Reading a nanobody interface with an L7Ae family protein

The starting design is a 116-residue nanobody set against a ribosomal protein L7Ae/L30e/S12e/Gadd45 domain-containing protein from a Tissierellia bacterium. All structures and binding outcomes here are computational estimates, and none has been measured.

Target sequence: MNSGEVWKTKVLSLLGFAAKSGNLVTGSFAVDRALKEGSIDLLLFSEETSKKTIASFLHQRDLPSAVLTDSATMSKLTGVSNRHVFAVKRGKLAEAMIKEISRR

Starting nanobody: QVQLVESGGGLVQPRGSLRLSCAASGFTIHVFPTSWYRQAPGKEREMVSTISPLGGKTNYSDSVKGRFTISRDNAKNTVYLHMNSLKPEDTAVYYCNAKYRRGTPWGQGTQVTVSS

Computed backbone of the complex, before any changes:
Amino acid sequence: MNSGEVWKTKVLSLLGFAAKSGNLVTGSFAVDRALKEGSIDLLLFSEETSKKTIASFLHQRDLPSAVLTDSATMSKLTGVSNRHVFAVKRGKLAEAMIKEISRR
Amino acid sequence: QVQLVESGGGLVQPRGSLRLSCAASGFTIHVFPTSWYRQAPGKEREMVSTISPLGGKTNYSDSVKGRFTISRDNAKNTVYLHMNSLKPEDTAVYYCNAKYRRGTPWGQGTQVTVSS
């Protein structure tokens, strides 16, 4: 595993924990609704997510964001199927994930 | 540790051009919304331009729209402000700042002076 992938492994573990603890919103419709409430601190996208879709969500709320990995992997880790857009609720998990995603 | 360093300012004639640089260290800048601000003597710091993560969108204040372009080079971990058609009223210290968690500290900025 090259150094560019180490942060993804840790963030993917945290993604699974966020799902289990009720700190993750999955799917475009649910994320759109959650962003209107204003309690989201991080947006995450699958590699298959189009640039147009990413721009649409960031136009609504300009938040820290990353593309993690393929949709199948992200969906499996979070206990859903065929999801491309994920949002992490405000809190310590979002802070930890942002730190890992931005690590240099 | 986490730092943004502005550079590229200088003295320029009216209608001239400059490129400002905002180099990030200690974190990956393109994960975060990043903005350029400016502050003229005796005035409040004002937003000039913003670039979203992942190349999502760019925004500009009305006073610079059409003249300034914000961009990012992810490989260099650097955000740019390309300033064209400069006017004396653009004279200010320019700062960049990223929405890193609860914000990054402000740097010293870079002075842009447009002669009258």

Numbering runs sequentially along each chain, without an antibody numbering scheme. In the binder's CDR1, Thr28 hydrogen bonds to target Ser102, Val31 pairs backbones with target Ser65, and Phe32 and Pro33 rest on target Pro64 and nearby residues. In CDR2, Ser52 hydrogen bonds to target Asp62, while Pro53, Leu54 and Lys57 cover adjoining strand and helix surfaces. Every replacement is made in the binder, on the best design so far.

The first trial combines p.Phe32Trp, p.Ser52Asp and p.Lys99Arg. Phe32 lies against target Pro64, Ile98 and Ser102, Ser52 bonds to target Asp62, and Lys99 grazes target Asp62 and Pro64. Together, the replacements severely compromise predicted affinity and are dropped. No reliable complex emerges. Tryptophan may be too bulky, and aspartate may repel target Asp62.

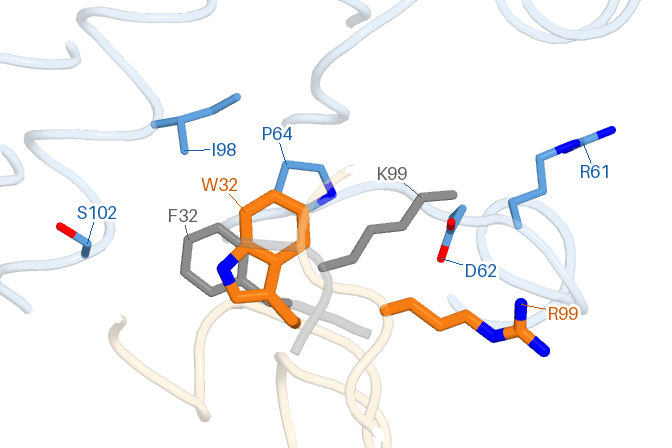
Replacements p.Phe32Trp and p.Lys99Arg, with old side chains gray, new ones orange, and target residues, including Asp62, Pro64 and Ile98, blue. Here and below, any dashes link polar atoms that lie close in one sampled model; the description keeps to bonds found in a majority of the models.

The second trial makes p.Lys57Ile, p.Lys99Arg and p.Arg102Tyr. Lys57 touches target His59, Lys99 skims target Asp62 and Pro64, and Arg102 has no stable partner. The computed verdict is stabilizing for binding, and all three are carried forward. Ile57 spreads over target Ala55, Leu58 and His59, Arg99 forms a salt bridge with target Asp62, and Tyr102 meets target Glu95. Binder Tyr100 also reaches target Ile98, and binder Asn77 hydrogen bonds to target Arg104. Nonpolar packing and charge pairing plausibly both help, although binder Arg101 now lies near the like-charged target Arg90.

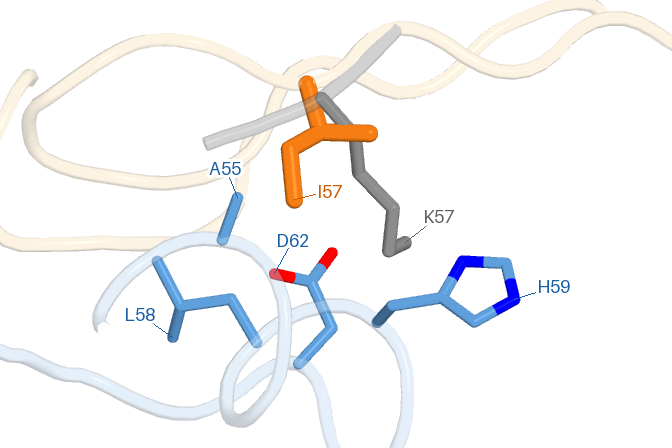
Replacement p.Lys57Ile beside target Ala55, Leu58 and His59.

The third trial makes p.Phe32Val alone, changing the ring that contacts target Pro64, Ile98 and Ser102. It strongly disfavors predicted binding and is discarded. The binder has no dependable placement, probably because valine is too short to span those residues.

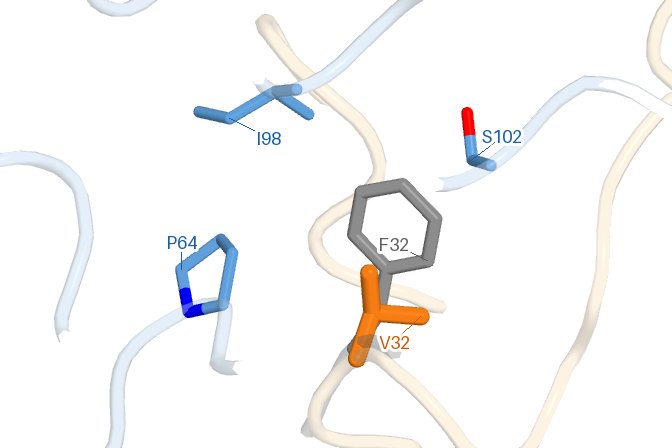
Replacement p.Phe32Val, overlaid on the earlier pose, with target Pro64, Ile98 and Ser102.

The fourth trial joins p.Phe32Val with p.Pro53Leu, p.Leu54Val and p.Arg101Asn. Besides the Phe32 site, these involve Pro53 on target Leu58 and Ser65, Leu54 on target Phe45, Ile54 and Ser65 to Val67, and Arg101 on target Arg90. Predicted affinity worsens greatly, and none is kept. The pose is uncertain. Since Val32 does this by itself, we learn little about its companions.

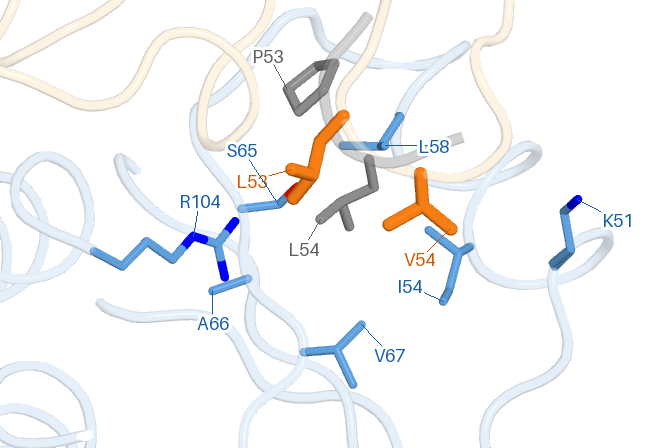
Replacements p.Leu54Val and p.Pro53Leu near target Ile54, Leu58, Ser65 and Val67.

The fifth trial introduces p.Pro33Arg, p.Arg99Lys and p.Tyr100Met. Pro33 sits on target Asp62, Leu63 and Pro64, Arg99 pairs with target Asp62, and Tyr100 touches target Ile98. The variant's computed affinity is badly compromised, so it is set aside. No trustworthy structure results. A long arginine may fit poorly where compact proline hugs the target loop, and lysine may weaken the salt bridge.

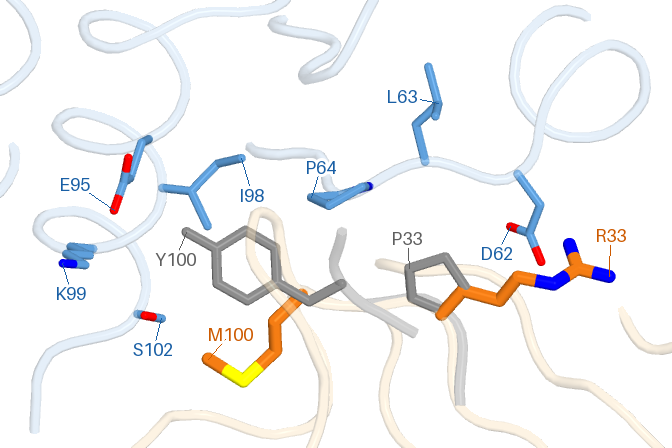
Replacements p.Pro33Arg and p.Tyr100Met on the earlier pose, near target Asp62, Pro64 and Ile98.

The sixth trial makes p.Phe32Ser, p.Thr50Asn, p.Ser52Asn and p.Tyr100Phe. Phe32 and Tyr100 share target Ile98, Thr50 brushes target Asp62, and Ser52 bonds to that aspartate while touching target Leu58. This set is predicted to be strongly destabilizing and is dropped. The docking is unresolved, with loss of the Phe32 ring a likely cause, given the third trial.

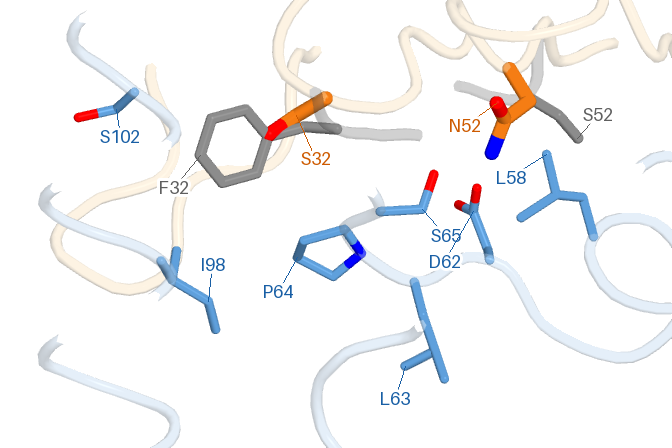
Replacements p.Phe32Ser and p.Ser52Asn near target Leu58, Asp62, Pro64 and Ile98.

The seventh trial changes CDR3 with p.Tyr100Leu, p.Arg101Gly and p.Tyr102Ser. The old residues touch target Ile98, Arg90 and Glu95, respectively. The combination disfavors modelled binding and is not retained. None of the new residues holds a lasting contact, and binder Arg99 loses its salt bridge. Removing both rings may loosen the loop, outweighing any relief of charge repulsion.

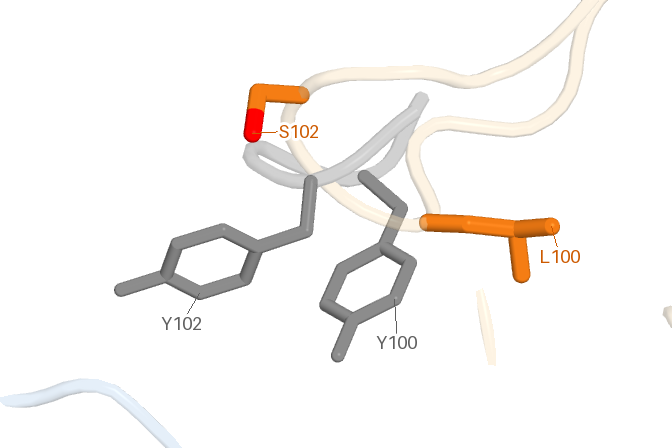
Replacements p.Tyr102Ser and p.Tyr100Leu, with the old binder laid onto the new pose and no target residue near enough to draw.

The eighth trial combines p.Pro53Leu, p.Ile57Glu, p.Arg101His and p.Tyr102Gly. Pro53 and Ile57 share target Leu58, while Arg101 and Tyr102 meet target Arg90 and Glu95. Expected affinity falls steeply, and the set is discarded. No convincing pose is found. Glutamate seems ill suited to a largely nonpolar patch, but any of the four could contribute.

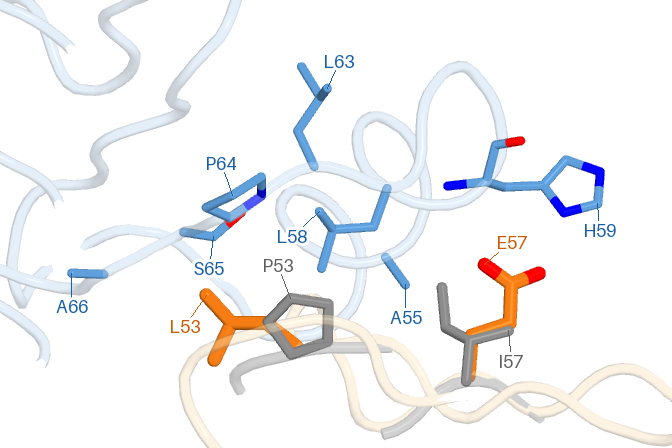
Replacements p.Pro53Leu and p.Ile57Glu on the earlier pose, near target Ala55, Leu58, His59 and Ser65.

The ninth trial makes p.Val31Gly, p.Ile57Phe, p.Tyr100Arg and p.Arg101Tyr. Val31 pairs with target Ser65 and touches target Ile101 and Ser102. The others contact the target helix around Leu58, target Ile98 and target Arg90, respectively. These replacements greatly compromise predicted affinity and are left behind. The complex is poorly defined. Glycine may make the paired backbone too flexible, though its effect is not isolated.

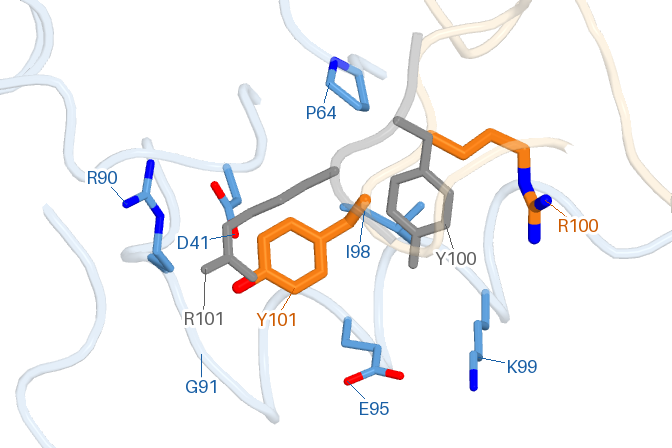
Replacements p.Arg101Tyr and p.Tyr100Arg on the earlier pose, near target Arg90, Glu95 and Ile98.

The tenth trial introduces p.Ser52Glu, p.Tyr100Phe, p.Arg101Gln and p.Tyr102Thr. Ser52 bonds to target Asp62, and the CDR3 trio touches target Ile98, Arg90 and Glu95. The computed verdict is heavily destabilizing, so nothing carries over. The binder's position is unclear. As in the first trial, an acid placed beside target Asp62 is one suspect.

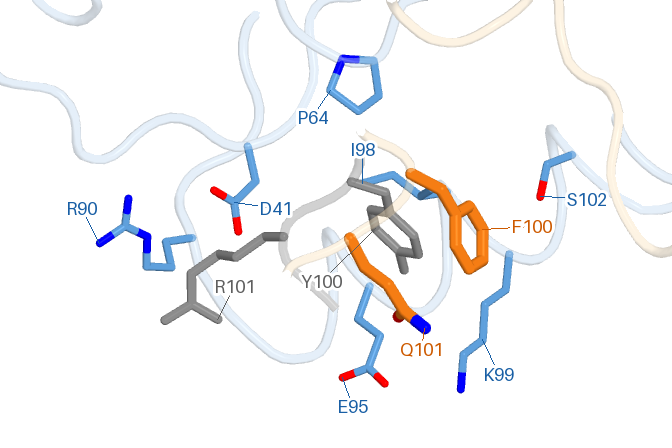
Replacements p.Tyr100Phe and p.Arg101Gln on the earlier pose, near target Pro64, Arg90 and Ile98.

The eleventh trial makes only p.Phe32Tyr, adding a hydroxyl to the ring on target Pro64, Ile98 and Ser102. It sharply disfavors predicted binding and is rejected. No credible pose remains. With valine also disfavored, the site appears to need both the size and the nonpolar character of phenylalanine.

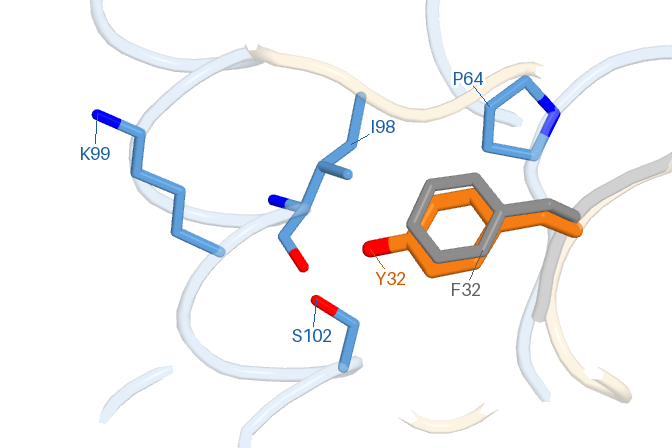
Replacement p.Phe32Tyr on the earlier pose, with target Pro64, Ile98, Lys99 and Ser102.

The twelfth trial combines p.Phe27Leu, p.Leu54Phe, p.Ile57Leu and p.Tyr100Ile. Phe27 grazes target Ser102 and Arg104, Leu54 lies among target Phe45, Ile54 and Ser65 to Val67, Ile57 covers target Ala55, Leu58 and His59, and Tyr100 touches target Ile98. Modelled affinity is far worse, and all are dropped. There is no reliable complex to inspect. Every new residue is hydrophobic, which suggests that shape matters too.

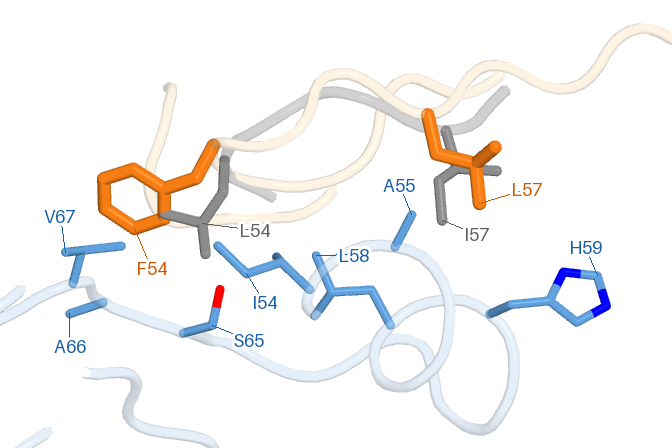
Replacements p.Leu54Phe and p.Ile57Leu near target Ile54, Leu58, His59 and Val67.

The thirteenth trial makes p.Thr28Ser, p.Ser52Ala and p.Tyr102Phe. Thr28 and Ser52 hydrogen bond to target Ser102 and Asp62, and Tyr102 touches target Glu95. Together they leave predicted affinity much reduced and are not kept. The pose is again doubtful. Each removes just a methyl or hydroxyl, and the earlier contacts cannot tell us which loss matters.

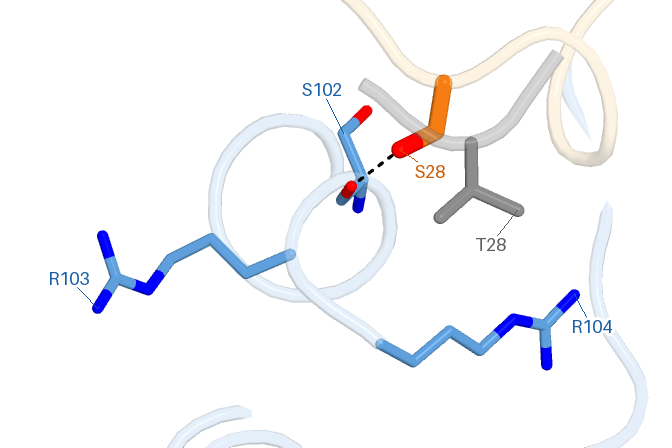
Replacement p.Thr28Ser beside target Ser102, Arg103 and Arg104.

The fourteenth trial makes p.Gly55Leu, at a CDR2 position with no persistent target contact. It is predicted to stabilize binding and is carried forward. Leu55 lies against target Lys51, Ile54, Ala55 and Leu58. Binder Ser52 loses its hydrogen bond to target Asp62, and binder Leu54 leaves target Ile54. Covering more nonpolar helix surface apparently repays both losses.

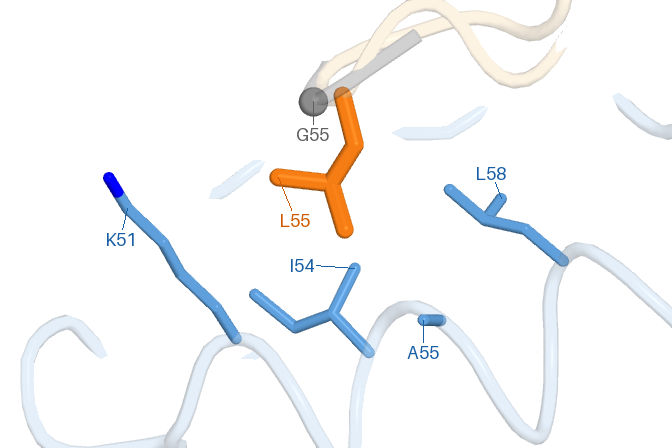
Replacement p.Gly55Leu with target Lys51, Ile54, Ala55 and Leu58.

The fifteenth trial combines p.His30Glu, p.Tyr100Met, p.Arg101Gly and p.Gly103Ser. His30 and Gly103 lack regular partners, Tyr100 now touches target Pro64 and Ile98, and Arg101 lies against target Arg90. The set favors computed binding, and all four are retained. Glu30 forms a salt bridge with target Arg104, which binder Asn77 no longer touches. Met100 and Gly101 only skim the target, Ser103 stays free, and binder Tyr102 gains target Lys99. Adding an attractive charge pair while removing a repulsive one is a plausible explanation. Met100 and Gly101 each appeared in a disfavored set earlier, so a group's result cannot judge each member.

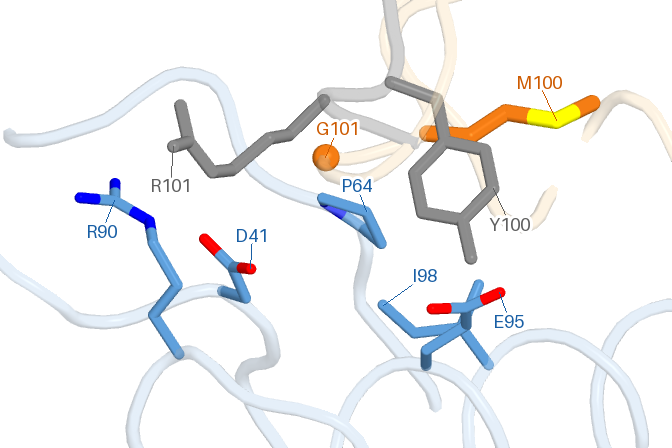
Replacements p.Arg101Gly and p.Tyr100Met near target Asp41, Pro64, Arg90 and Ile98.

The sixteenth trial makes p.Pro53Gln, where the proline rests on target Ser65. Predicted affinity drops greatly, and proline stays. Gln53 touches target Leu58 and hydrogen bonds to target Ser65 and the backbone of target Leu63, while binder Pro33 loses target Pro64. The added contacts do not explain the decline. Proline's rigidity may hold the loop in a useful shape.

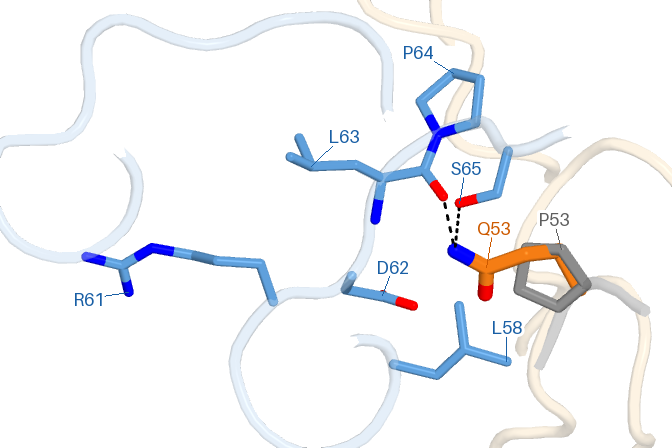
Replacement p.Pro53Gln near target Leu58, Leu63, Pro64 and Ser65.

The seventeenth trial makes p.Thr28Asn, p.Val31Ile and p.Tyr102Arg. Thr28 grips target Ser102, Val31 contacts target Ser65 and Ile101, and Tyr102 covers target Glu95, Ile98 and Lys99. The variant's predicted affinity is severely compromised, and it is discarded. Asn28 keeps only the backbone pairing, Ile31 adds contact with target Ser102, Arg102 shifts to target Arg90, and binder Glu30 loses its salt bridge. Weaker anchoring in both loops probably contributes.

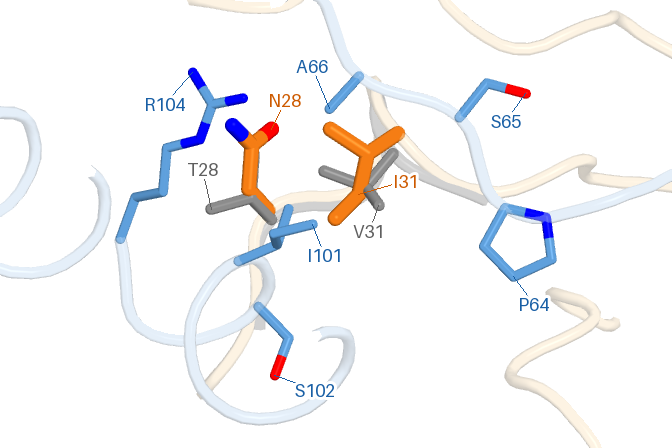
Replacements p.Val31Ile and p.Thr28Asn near target Ser65, Ile101, Ser102 and Arg104.

The best design overall comes from the fifteenth trial. It carries p.His30Glu, p.Gly55Leu, p.Lys57Ile, p.Lys99Arg, p.Tyr100Met, p.Arg101Gly, p.Arg102Tyr and p.Gly103Ser. Its interface is confidently modelled, and its predicted binding is far better than at the start.

Final nanobody: QVQLVESGGGLVQPRGSLRLSCAASGFTIEVFPTSWYRQAPGKEREMVSTISPLLGITNYSDSVKGRFTISRDNAKNTVYLHMNSLKPEDTAVYYCNARMGYSTPWGQGTQVTVSS

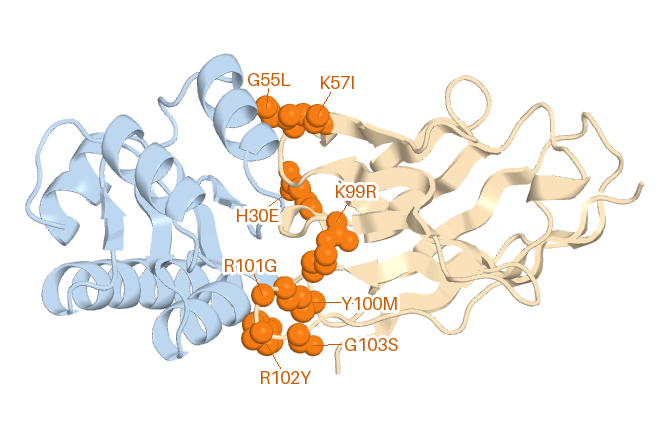
The whole final complex, with the target pale blue, the binder pale orange and side chains that differ from the start as orange spheres.

The predictions favor a binder that keeps Phe32 against target Pro64, Ile98 and Ser102, flanked by Thr28 bonding to target Ser102, Val31 pairing with target Ser65, and compact Pro33 on the target loop. In CDR2 they favor rigid Pro53 and aliphatic side chains, with Leu54 by target Phe45 and Ala66, and Leu55 and Ile57 on the helix around target Leu58. Single replacements give the firmest evidence, supporting Phe32, Pro53 and Leu55.

Grouped replacements suggest an acid at binder position 30 for target Arg104, arginine at 99 for target Asp62, and tyrosine at 102 across target Glu95, Ile98 and Lys99. The predictions argue against shrinking Phe32 or adding a hydroxyl to it, and against trading Pro53 for glutamine's extra hydrogen bonds. More tentatively, they disfavor acids beside target Asp62 and positive charge beside target Arg90.